The target is an MPT63-like domain-containing protein from Mycobacterium: MLATVAGAGCASVSDRPESSVIATTGIPVVTTAAPPTAQAEPLGATIQATIDSWAEGGQISGTAAYTVDNLRPITATNSYTEVTGTLYAVDVMVQAQTGVTTVHPWHFALRTANGTNLTPDLSAVDNGLPATDLPQGQKVSGPVAVDVPPGETIAEVVLTNGLGGTQLGRWIVG

The starting binder is a nanobody: DVQLVESGGGLVQPGGSLRLSCAASESIAGIKYLAWYRQGPGEQRELVAVISDTGITAYADSVKGRFTISRDNAKNMVYLLMSNLRPEDTAVYYCNRNRNSPWGQGTQVTVSS

Predicted complex (target, then binder):
């Protein structure tokens, strides 16, 4: 039994989407600008976005061109990765344009048709998208892998400004 | 398998600072990513910070600018320096190489006046 049968009046459980509430409540408001409209493009397209990150020397910011393509199932490349569903990968290329762009697999998520953002499994592939501070004019590429639960359908790849941060771009699967 | 043991938690007032430590049972030099997670009361475990074997970090938006993850491969240690702590940072903090690896007991951080 859901011991919360007295949960009649737990309106918050039914009124709030699982992922969107958590993402917004954890973010301090550091800018007065309206939230940027998340750019939506088909897989294979290029989206420009600015990433802010923190390093030992302080805040780093850079604008880059992001290309995401080739959503596919894969097999984990190491023996300690436990996959509970089906492991999927997308290919990511990042071309730094201005400033220094921190590239990190956790800036990407696979979003299910039900609206859940699935966080990448950083250990599933040995030669995945590297974590690096990418100088202006340079590029880097690699796959980003996500364990997708049984029965889930992937609708989008999402670029965020940090873990669970502002959504900066979307690539529609289809 | 490497074992990771968390320590350094405690009770702290809002605005305070605390440094968490994660001691590994064997070399971490070959571990590409090490991360801190946390689980607050009644909440799911969430990612807080990650550091790569070359020192590249990423942070949850809720902790950017306040928390610093670091690693010392020579000492087999991972650290989380937490500053300007808020009541919503109250959680059990865990260190792990990925969410599918065995979890340690964690270390409790309580931010309360």
């Amino acid at each position: 039994m859901l011991a919360t049968v007295a949960g009649a009046g737990c309106a918050s459980v039914s009124d709030r989407p699982e992922s969107s509430v958590i993402a917004t409540t954890g973010i301090p408001v550091v800018t007065t600008a309206a939230p940027p409209t998340a750019q939506a493009e088909p897989l294979g397209a290029t989206i420009q976005a600015t990433i802010d990150s923190w390093a030992e020397g302080g805040q780093i910011s850079g604008t880059a061109a992001y290309t995401v393509d080739n959503l596919r199932p894969i097999t984990a490349t190491n023996s300690y990765t436990e996959v509970t569903g089906t492991l999927y990968a997308v290919d990511v290329m990042v071309q730094a344009q201005t400033g220094v762009t921190t590239v990190h697999p956790w800036h990407f998520a696979l979003r299910t048709a039900n609206g859940t953002n699935l966080t990448p499994d950083l250990s599933a592939v040995d030669n995945g998208l590297p974590a690096t501070d990418l100088p202006q004019g340079q590029k880097v590429s690699g796959p980003v892998a996500v364990d997708v639960p049984p029965g889930e359908t992937i609708a989008e790849v999402v670029l965020t400004n940090g873990l669970g941060g502002t959504q900066l771009g979307r690539w529609i699967v289809g | 398998d490497v074992q990771l043991v968390e320590s350094g938690g405690g009770l702290v007032q809002p605005g305070g600072s605390l440094r968490l430590s994660c001691a590994a049972s064997e070399s971490i030099a070959g571990i590409k990513y090490l991360a801190w997670y946390r689980q607050g009361p009644g909440e799911q475990r969430e990612l807080v910070a990650v550091i790569s074997d070359t020192g590249i970090t990423a942070y949850a938006d809720s902790v950017k600018g306040r928390f610093t993850i670091s690693r010392d491969n020579a000492k087999n240690m991972v650290y989380l320096l937490m500053s300007n702590l808020r009541p919503e940072d109250t959680a059990v903090y865990y260190c792990n190489r990925n969410r599918n690896s065995p979890w340690g007991q964690g270390t409790q951080v309580t931010v309360s006046s």

Numbering runs sequentially along each chain, not by an antibody scheme. The nanobody's CDR loops and framework meet a site that includes target His104 and Trp106 in and beside a short helix, Trp54 on a strand, and loop residues Tyr80, Glu82, Leu122 and Ala131. Every structure and binding outcome here is computed rather than measured.

Each mutant changes the binder and is compared with the reference, the best design so far.

## Mutant 1

Val50 in CDR2 packs against target His104 and Trp106, and Asn100 in CDR3 hydrogen-bonds to the backbone of target Glu82. What happens to predicted affinity with Val50Tyr/Asn100His?

Result: It falls sharply, and no reliable pose emerges. Tyrosine may be too bulky here, though either change could be responsible.

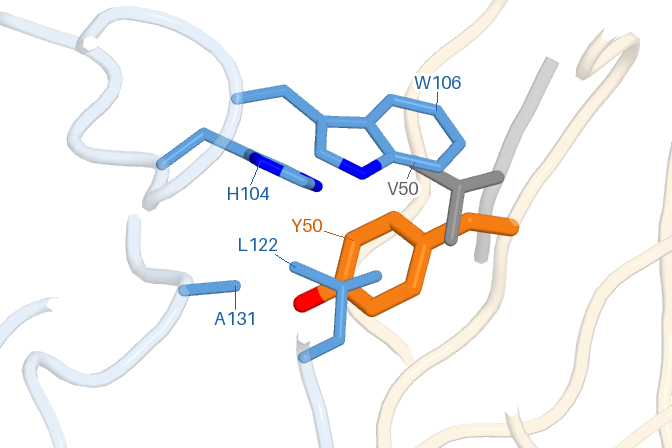
Val50Tyr near target His104 and Trp106, with the old side chain gray, the new one orange and target residues blue. Throughout, dashed lines are the polar contacts of just the one model drawn; the text goes by what most predictions agree on, which may be fewer bonds.

## Mutant 2

In CDR2, Ser52 grazes target Ala131, while Ile56 rests on Ala131 and Thr132. Is Ser52Tyr/Ile56Arg predicted to be better, worse or tied?

Result: Much worse, with no convincing complex. Two larger side chains may crowd the same target loop.

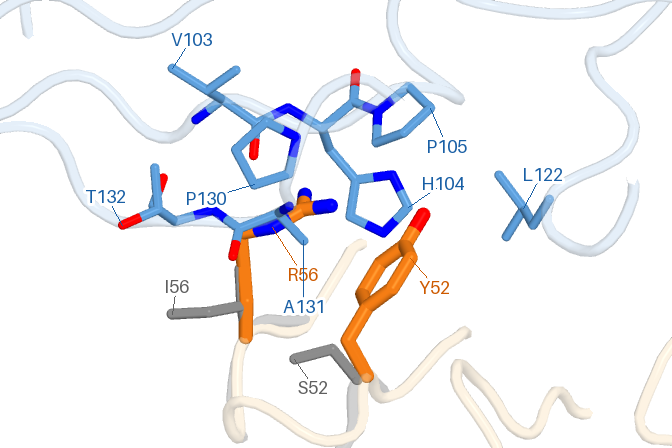
Ser52Tyr/Ile56Arg laid onto the earlier pose, near target Ala131 and Thr132.

## Mutant 3

Neither Ala29 in CDR1 nor Arg99 in CDR3 touches the target consistently. Does Ala29Ser/Arg99Trp strengthen or weaken the modelled complex?

Result: It strengthens it, and becomes the reference. The pose shifts, and binder Leu47 loses target Thr119. Ser29 makes no steady contact, while Trp99 brushes target Ile27, Thr119 to Asp121, and Asp147. Such light contacts leave the gain largely unexplained.

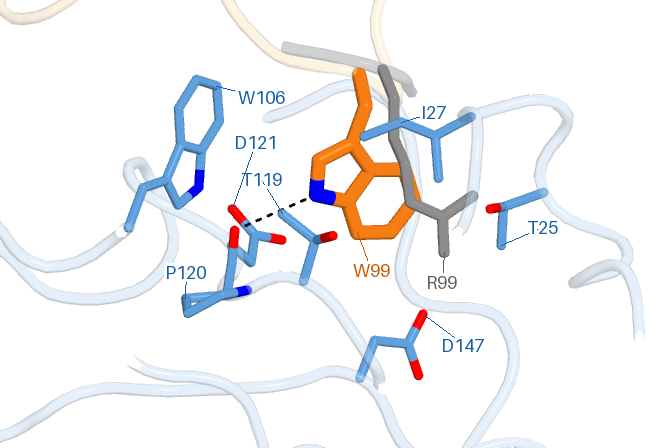
Arg99Trp near target Ile27, Pro120 and Asp121.

## Mutant 4

Tyr33 in CDR1 packs against target His104, Pro105, Leu122 and Ala131, and Tyr59 in CDR2 against target Trp54. Does Tyr33Ser/Tyr59Trp enhance predicted affinity?

Result: No, it is greatly diminished, and the pose is uncertain. Serine probably cannot span the surface that tyrosine covers.

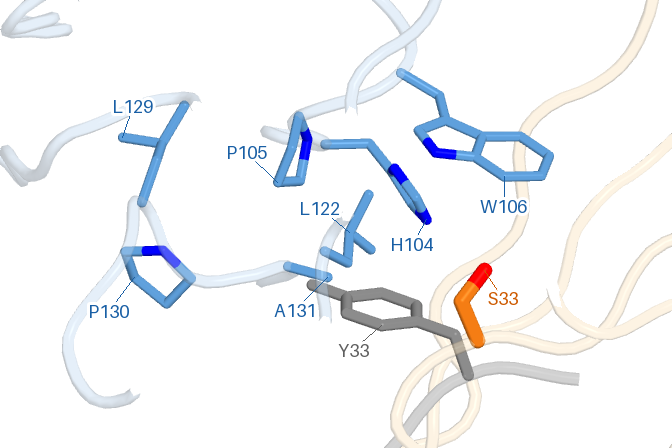
Tyr33Ser near target His104, Leu122 and Ala131.

## Mutant 5

In CDR3, Asn98 hydrogen-bonds to target Asp121 and Ser123, and Trp99 makes only light contacts. What happens to predicted affinity with Asn98Ala/Trp99Phe?

Result: It holds steady, so the reference stays. In a shifted pose, Ala98 grazes target Leu122 and Phe99 packs against target Tyr80 and Ser123. This packing may offset the lost contacts, including those to target Trp54 and Glu82.

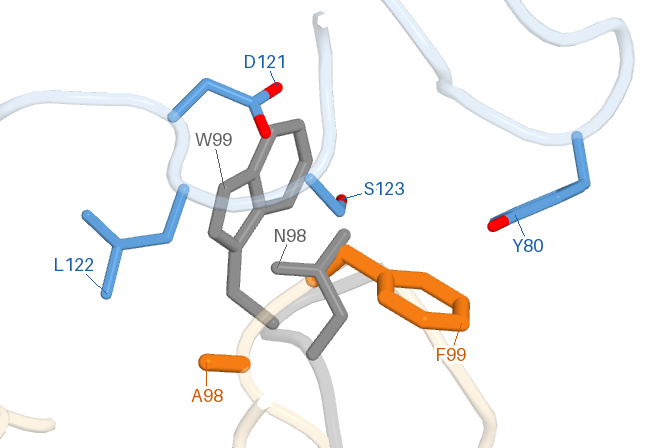
Asn98Ala/Trp99Phe near target Tyr80 and Ser123, with the old binder laid onto the new pose.

## Mutant 6

Tyr33 lies between target His104 and Leu122, and Thr54 in CDR2 just reaches target Ala131. Is Tyr33Trp/Thr54Ala predicted to be better, worse or tied?

Result: Much worse, without a dependable pose. Being aromatic may not suffice at position 33 if the shape differs.

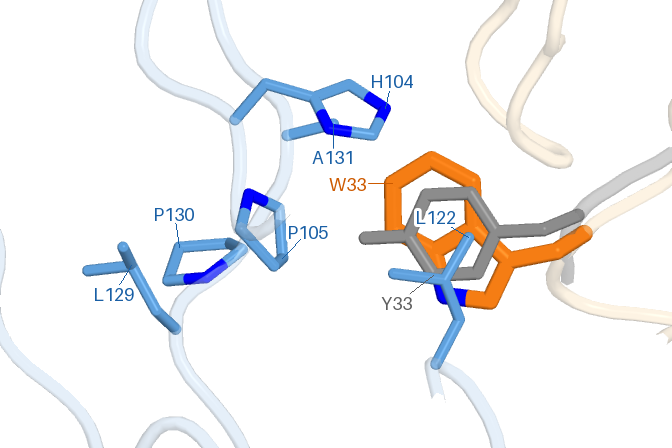
Tyr33Trp near target His104, Pro105 and Leu122.

## Mutant 7

Both Tyr33 and Tyr59 rest against target rings, including His104 and Trp54 respectively. Does Tyr33Glu/Tyr59Arg strengthen or weaken the modelled complex?

Result: It weakens it greatly, leaving no trustworthy pose. Flexible, charged side chains are probably poor substitutes for flat packing surfaces.

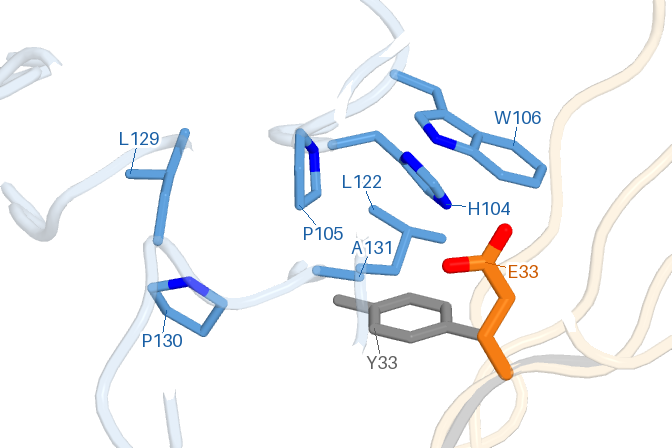
Tyr33Glu laid onto the earlier pose, near target His104 and Leu122.

## Mutant 8

Ala58 in CDR2 touches only target His104, and Asn100 bonds to the backbone of target Glu82. Does Ala58Leu/Asn100Lys enhance predicted affinity?

Result: Yes, and this becomes the reference. Leu58 reaches target His104, Trp106, His107 and Leu163. Lys100 keeps the backbone bond and adds a salt bridge to target Asp147. Fuller packing and charge pairing may both contribute.

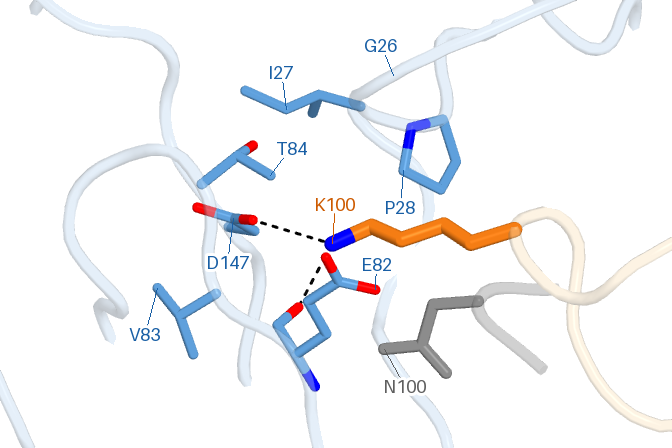
Asn100Lys near target Glu82 and Asp147.

## Mutant 9

Tyr33 now covers target His104, Leu122 and Ala131, with Ser52 skimming Ala131. What happens to predicted affinity with Tyr33Asp/Ser52Met?

Result: It falls steeply. Asp33 retains only Leu122, while Met52 takes over His104 and Ala131. The pose shifts, costing binder Lys64 its packing on target Trp54 and Lys100 its bond to target Glu82. Methionine apparently cannot make up for the missing ring.

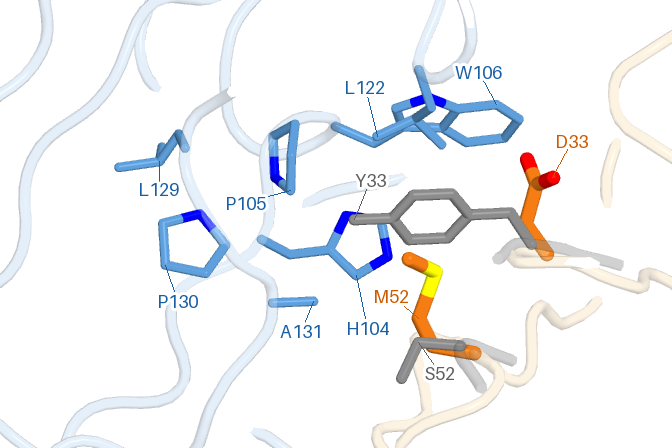
Tyr33Asp/Ser52Met near target His104, Leu122 and Ala131.

## Mutant 10

Tyr59 packs against target Trp54 and shares a backbone hydrogen bond with target Leu163, while Lys100 engages target Glu82 and Asp147. Is Tyr59Trp/Lys100His predicted to be better, worse or tied?

Result: Much worse. Trp59 keeps only Trp54, His100 merely rests on Glu82, and binder Lys64 loses its bond to target Asn161. Shorter and mostly uncharged, histidine forms no salt bridge, which may explain part of the loss.

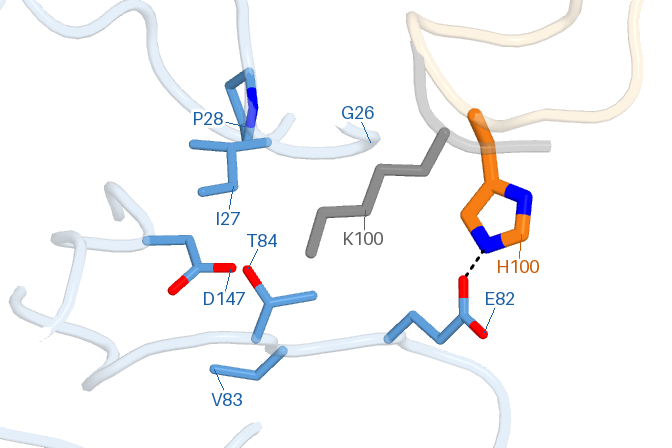
Lys100His near target Glu82 and Asp147.

## Mutant 11

Ser52 and Asn98 now make only glancing contact, with target Ala131 and Ser123 respectively. Does Ser52Lys/Asn98Leu strengthen or weaken the modelled complex?

Result: It weakens it severely, and no clear pose is found. A lightly touching residue may still have little room to grow.

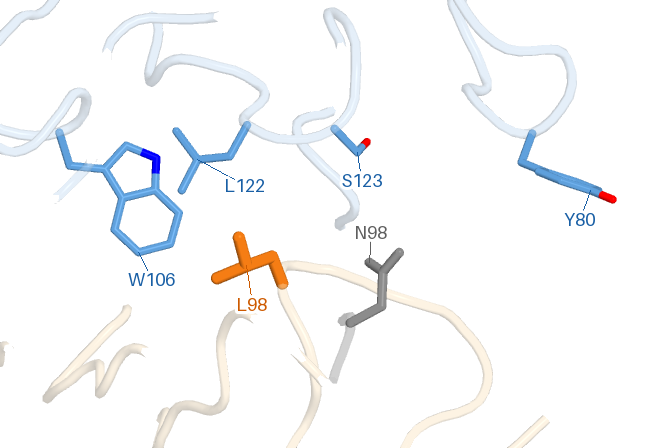
Asn98Leu near target Leu122 and Ser123.

## Mutant 12

Ile56 lies along target Ala131 to Asp133, and Leu58 sits among target His104, Trp106, His107 and Leu163. Does Ile56Gln/Leu58Phe enhance predicted affinity?

Result: No, it is far lower, with no credible pose. Phenylalanine may overfill the space, or polar glutamine may pack poorly.

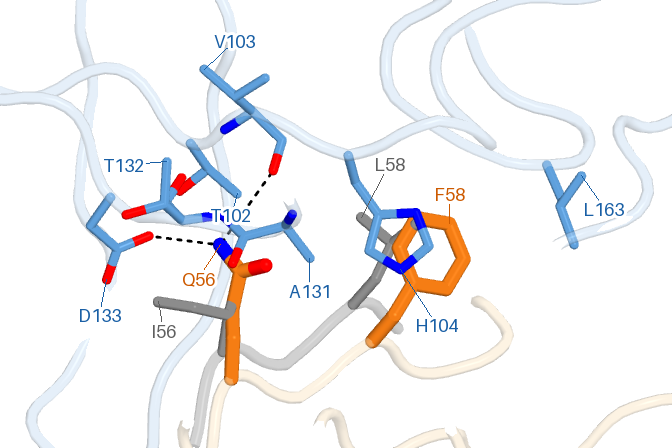
Ile56Gln/Leu58Phe near target His104, Thr132 and Leu163.

## Mutant 13

Tyr33 and Ile56 both contact target Ala131, with Tyr33 also covering His104 and Leu122. What happens to predicted affinity with Tyr33Ser/Ile56Leu?

Result: It drops sharply. Ser33 hydrogen-bonds to His104, Leu56 adds target Thr102 and His104 to its contacts, and binder Val50 gains target Leu163. These additions seem not to repay the loss of tyrosine's packing.

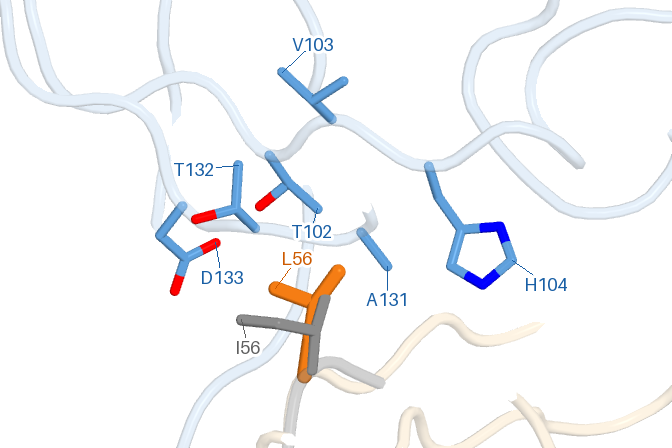
Ile56Leu near target Thr102, His104 and Thr132.

## Mutant 14

Ser52 grazes target Ala131, while Trp99 in this reference packs against target Ile22, Pro28 and Trp106. Is Ser52Tyr/Trp99Asn predicted to be better, worse or tied?

Result: Much worse, and the binder finds no reliable placement. Asparagine probably suits this hydrophobic patch poorly, though Ser52Tyr also appeared in an earlier loss.

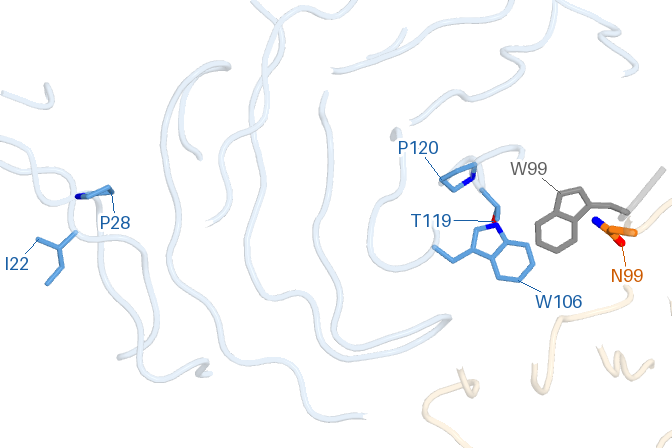
Trp99Asn near target Ile22, Pro28 and Trp106.

## Mutant 15

Ile56 packs along target Ala131 to Asp133, and Tyr59 contacts target Trp54 and the Leu163 backbone. Does Ile56Asn/Tyr59Leu strengthen or weaken the modelled complex?

Result: It weakens it markedly. Asn56 swaps packing on Asp133 for a hydrogen bond, and Leu59 keeps only Trp54. Losing hydrophobic surface at one position and a ring at the other may outweigh the new bond.

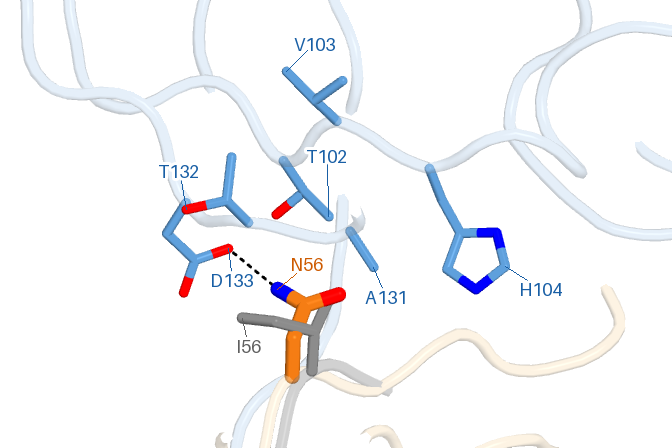
Ile56Asn near target Ala131, Thr132 and Asp133.

## Mutant 16

Ala35 in CDR1 now has no steady contact, while Tyr59 still meets target Trp54 and Leu163. Does Ala35Ser/Tyr59Phe enhance predicted affinity?

Result: Yes, and it becomes the reference. Ser35 brushes target Trp106, and Phe59 keeps Trp54 but loses the Leu163 bond, so that bond seems dispensable. Binder Asn98 gains hydrogen bonds to target Asp121 and the Leu122 backbone, so the benefit may be indirect.

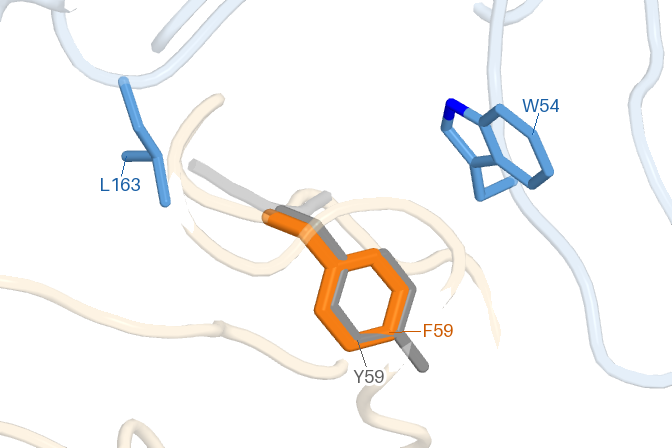
Tyr59Phe near target Trp54 and Leu163.

## Mutant 17

Ile56 rests on target Ala131 to Asp133, and Phe59 on target Trp54. What happens to predicted affinity with Ile56Pro/Phe59Leu?

Result: It falls a long way. Pro56 loses Asp133, while Leu59 still meets Trp54. Elsewhere some contacts form, but binder Tyr37 and Gln44 lose their hold on target Ile22. Proline may distort CDR2, and leucine lacks an aromatic face.

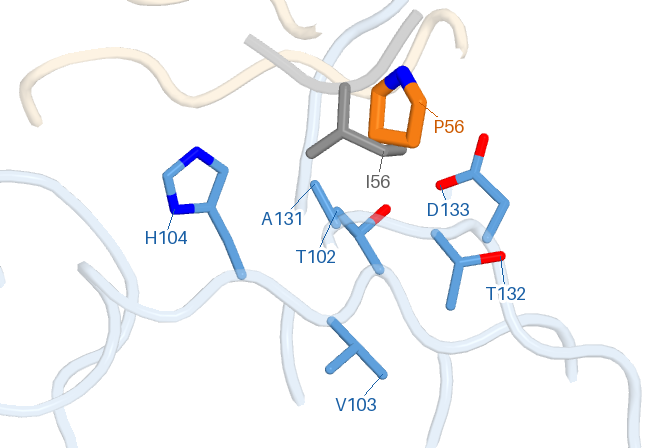
Ile56Pro near target Ala131, Thr132 and Asp133.

## Mutant 18

Tyr33 covers target His104, Leu122 and Ala131, beside Ile56 on target Ala131 to Asp133. Is Tyr33Trp/Ile56Leu predicted to be better, worse or tied?

Result: Much worse, with no well-defined pose. Both changes keep the general chemistry, suggesting that shape matters at one or both positions.

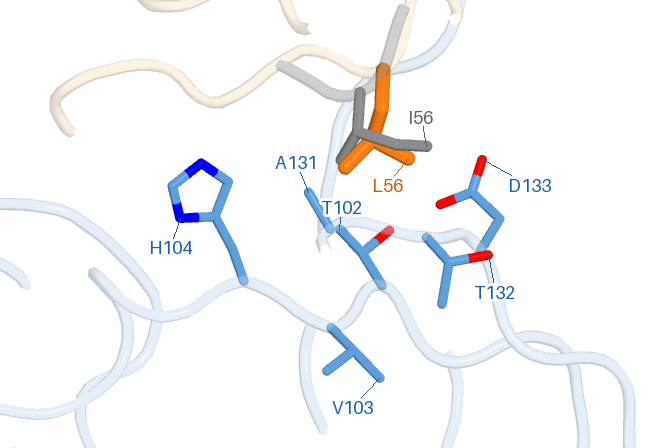
Ile56Leu near target His104, Ala131 and Thr132.

## What the target wants

The best design is mutant 16, carrying Ala29Ser/Ala35Ser/Ala58Leu/Tyr59Phe/Arg99Trp/Asn100Lys. It is predicted to bind far better than the start, with a confidently modelled interface.

Its sequence is: DVQLVESGGGLVQPGGSLRLSCAASESISGIKYLSWYRQGPGEQRELVAVISDTGITLFADSVKGRFTISRDNAKNMVYLLMSNLRPEDTAVYYCNRNWKSPWGQGTQVTVSS

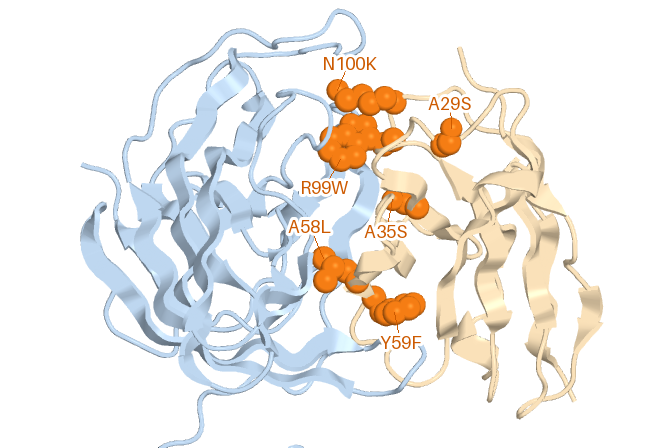
The final complex, with the target pale blue, the binder pale orange and changed side chains as orange spheres.

Because changes came in pairs, individual roles remain inferences. The predictions favor a hydrophobic core on the binder: Tyr33 across target His104, Leu122 and Ala131, Val50 and Leu58 against target Trp106, and Ile56 along target Ala131 to Asp133. They also favor a six-membered aromatic ring at position 59, facing target Trp54.

In CDR3, they favor an aromatic residue at 99 and lysine at 100 near target acidic residues, with Asp121 its final salt-bridge partner. Asn98 supplies hydrogen bonds, although alanine is tolerated alongside Phe99. Binder framework residues 44 to 47 complete the interface against target Ser19 to Ile22.

The predictions argue against replacing Tyr33 or Ile56, enlarging Ser52, or putting histidine at 100, since every mutant containing such a change fares far worse.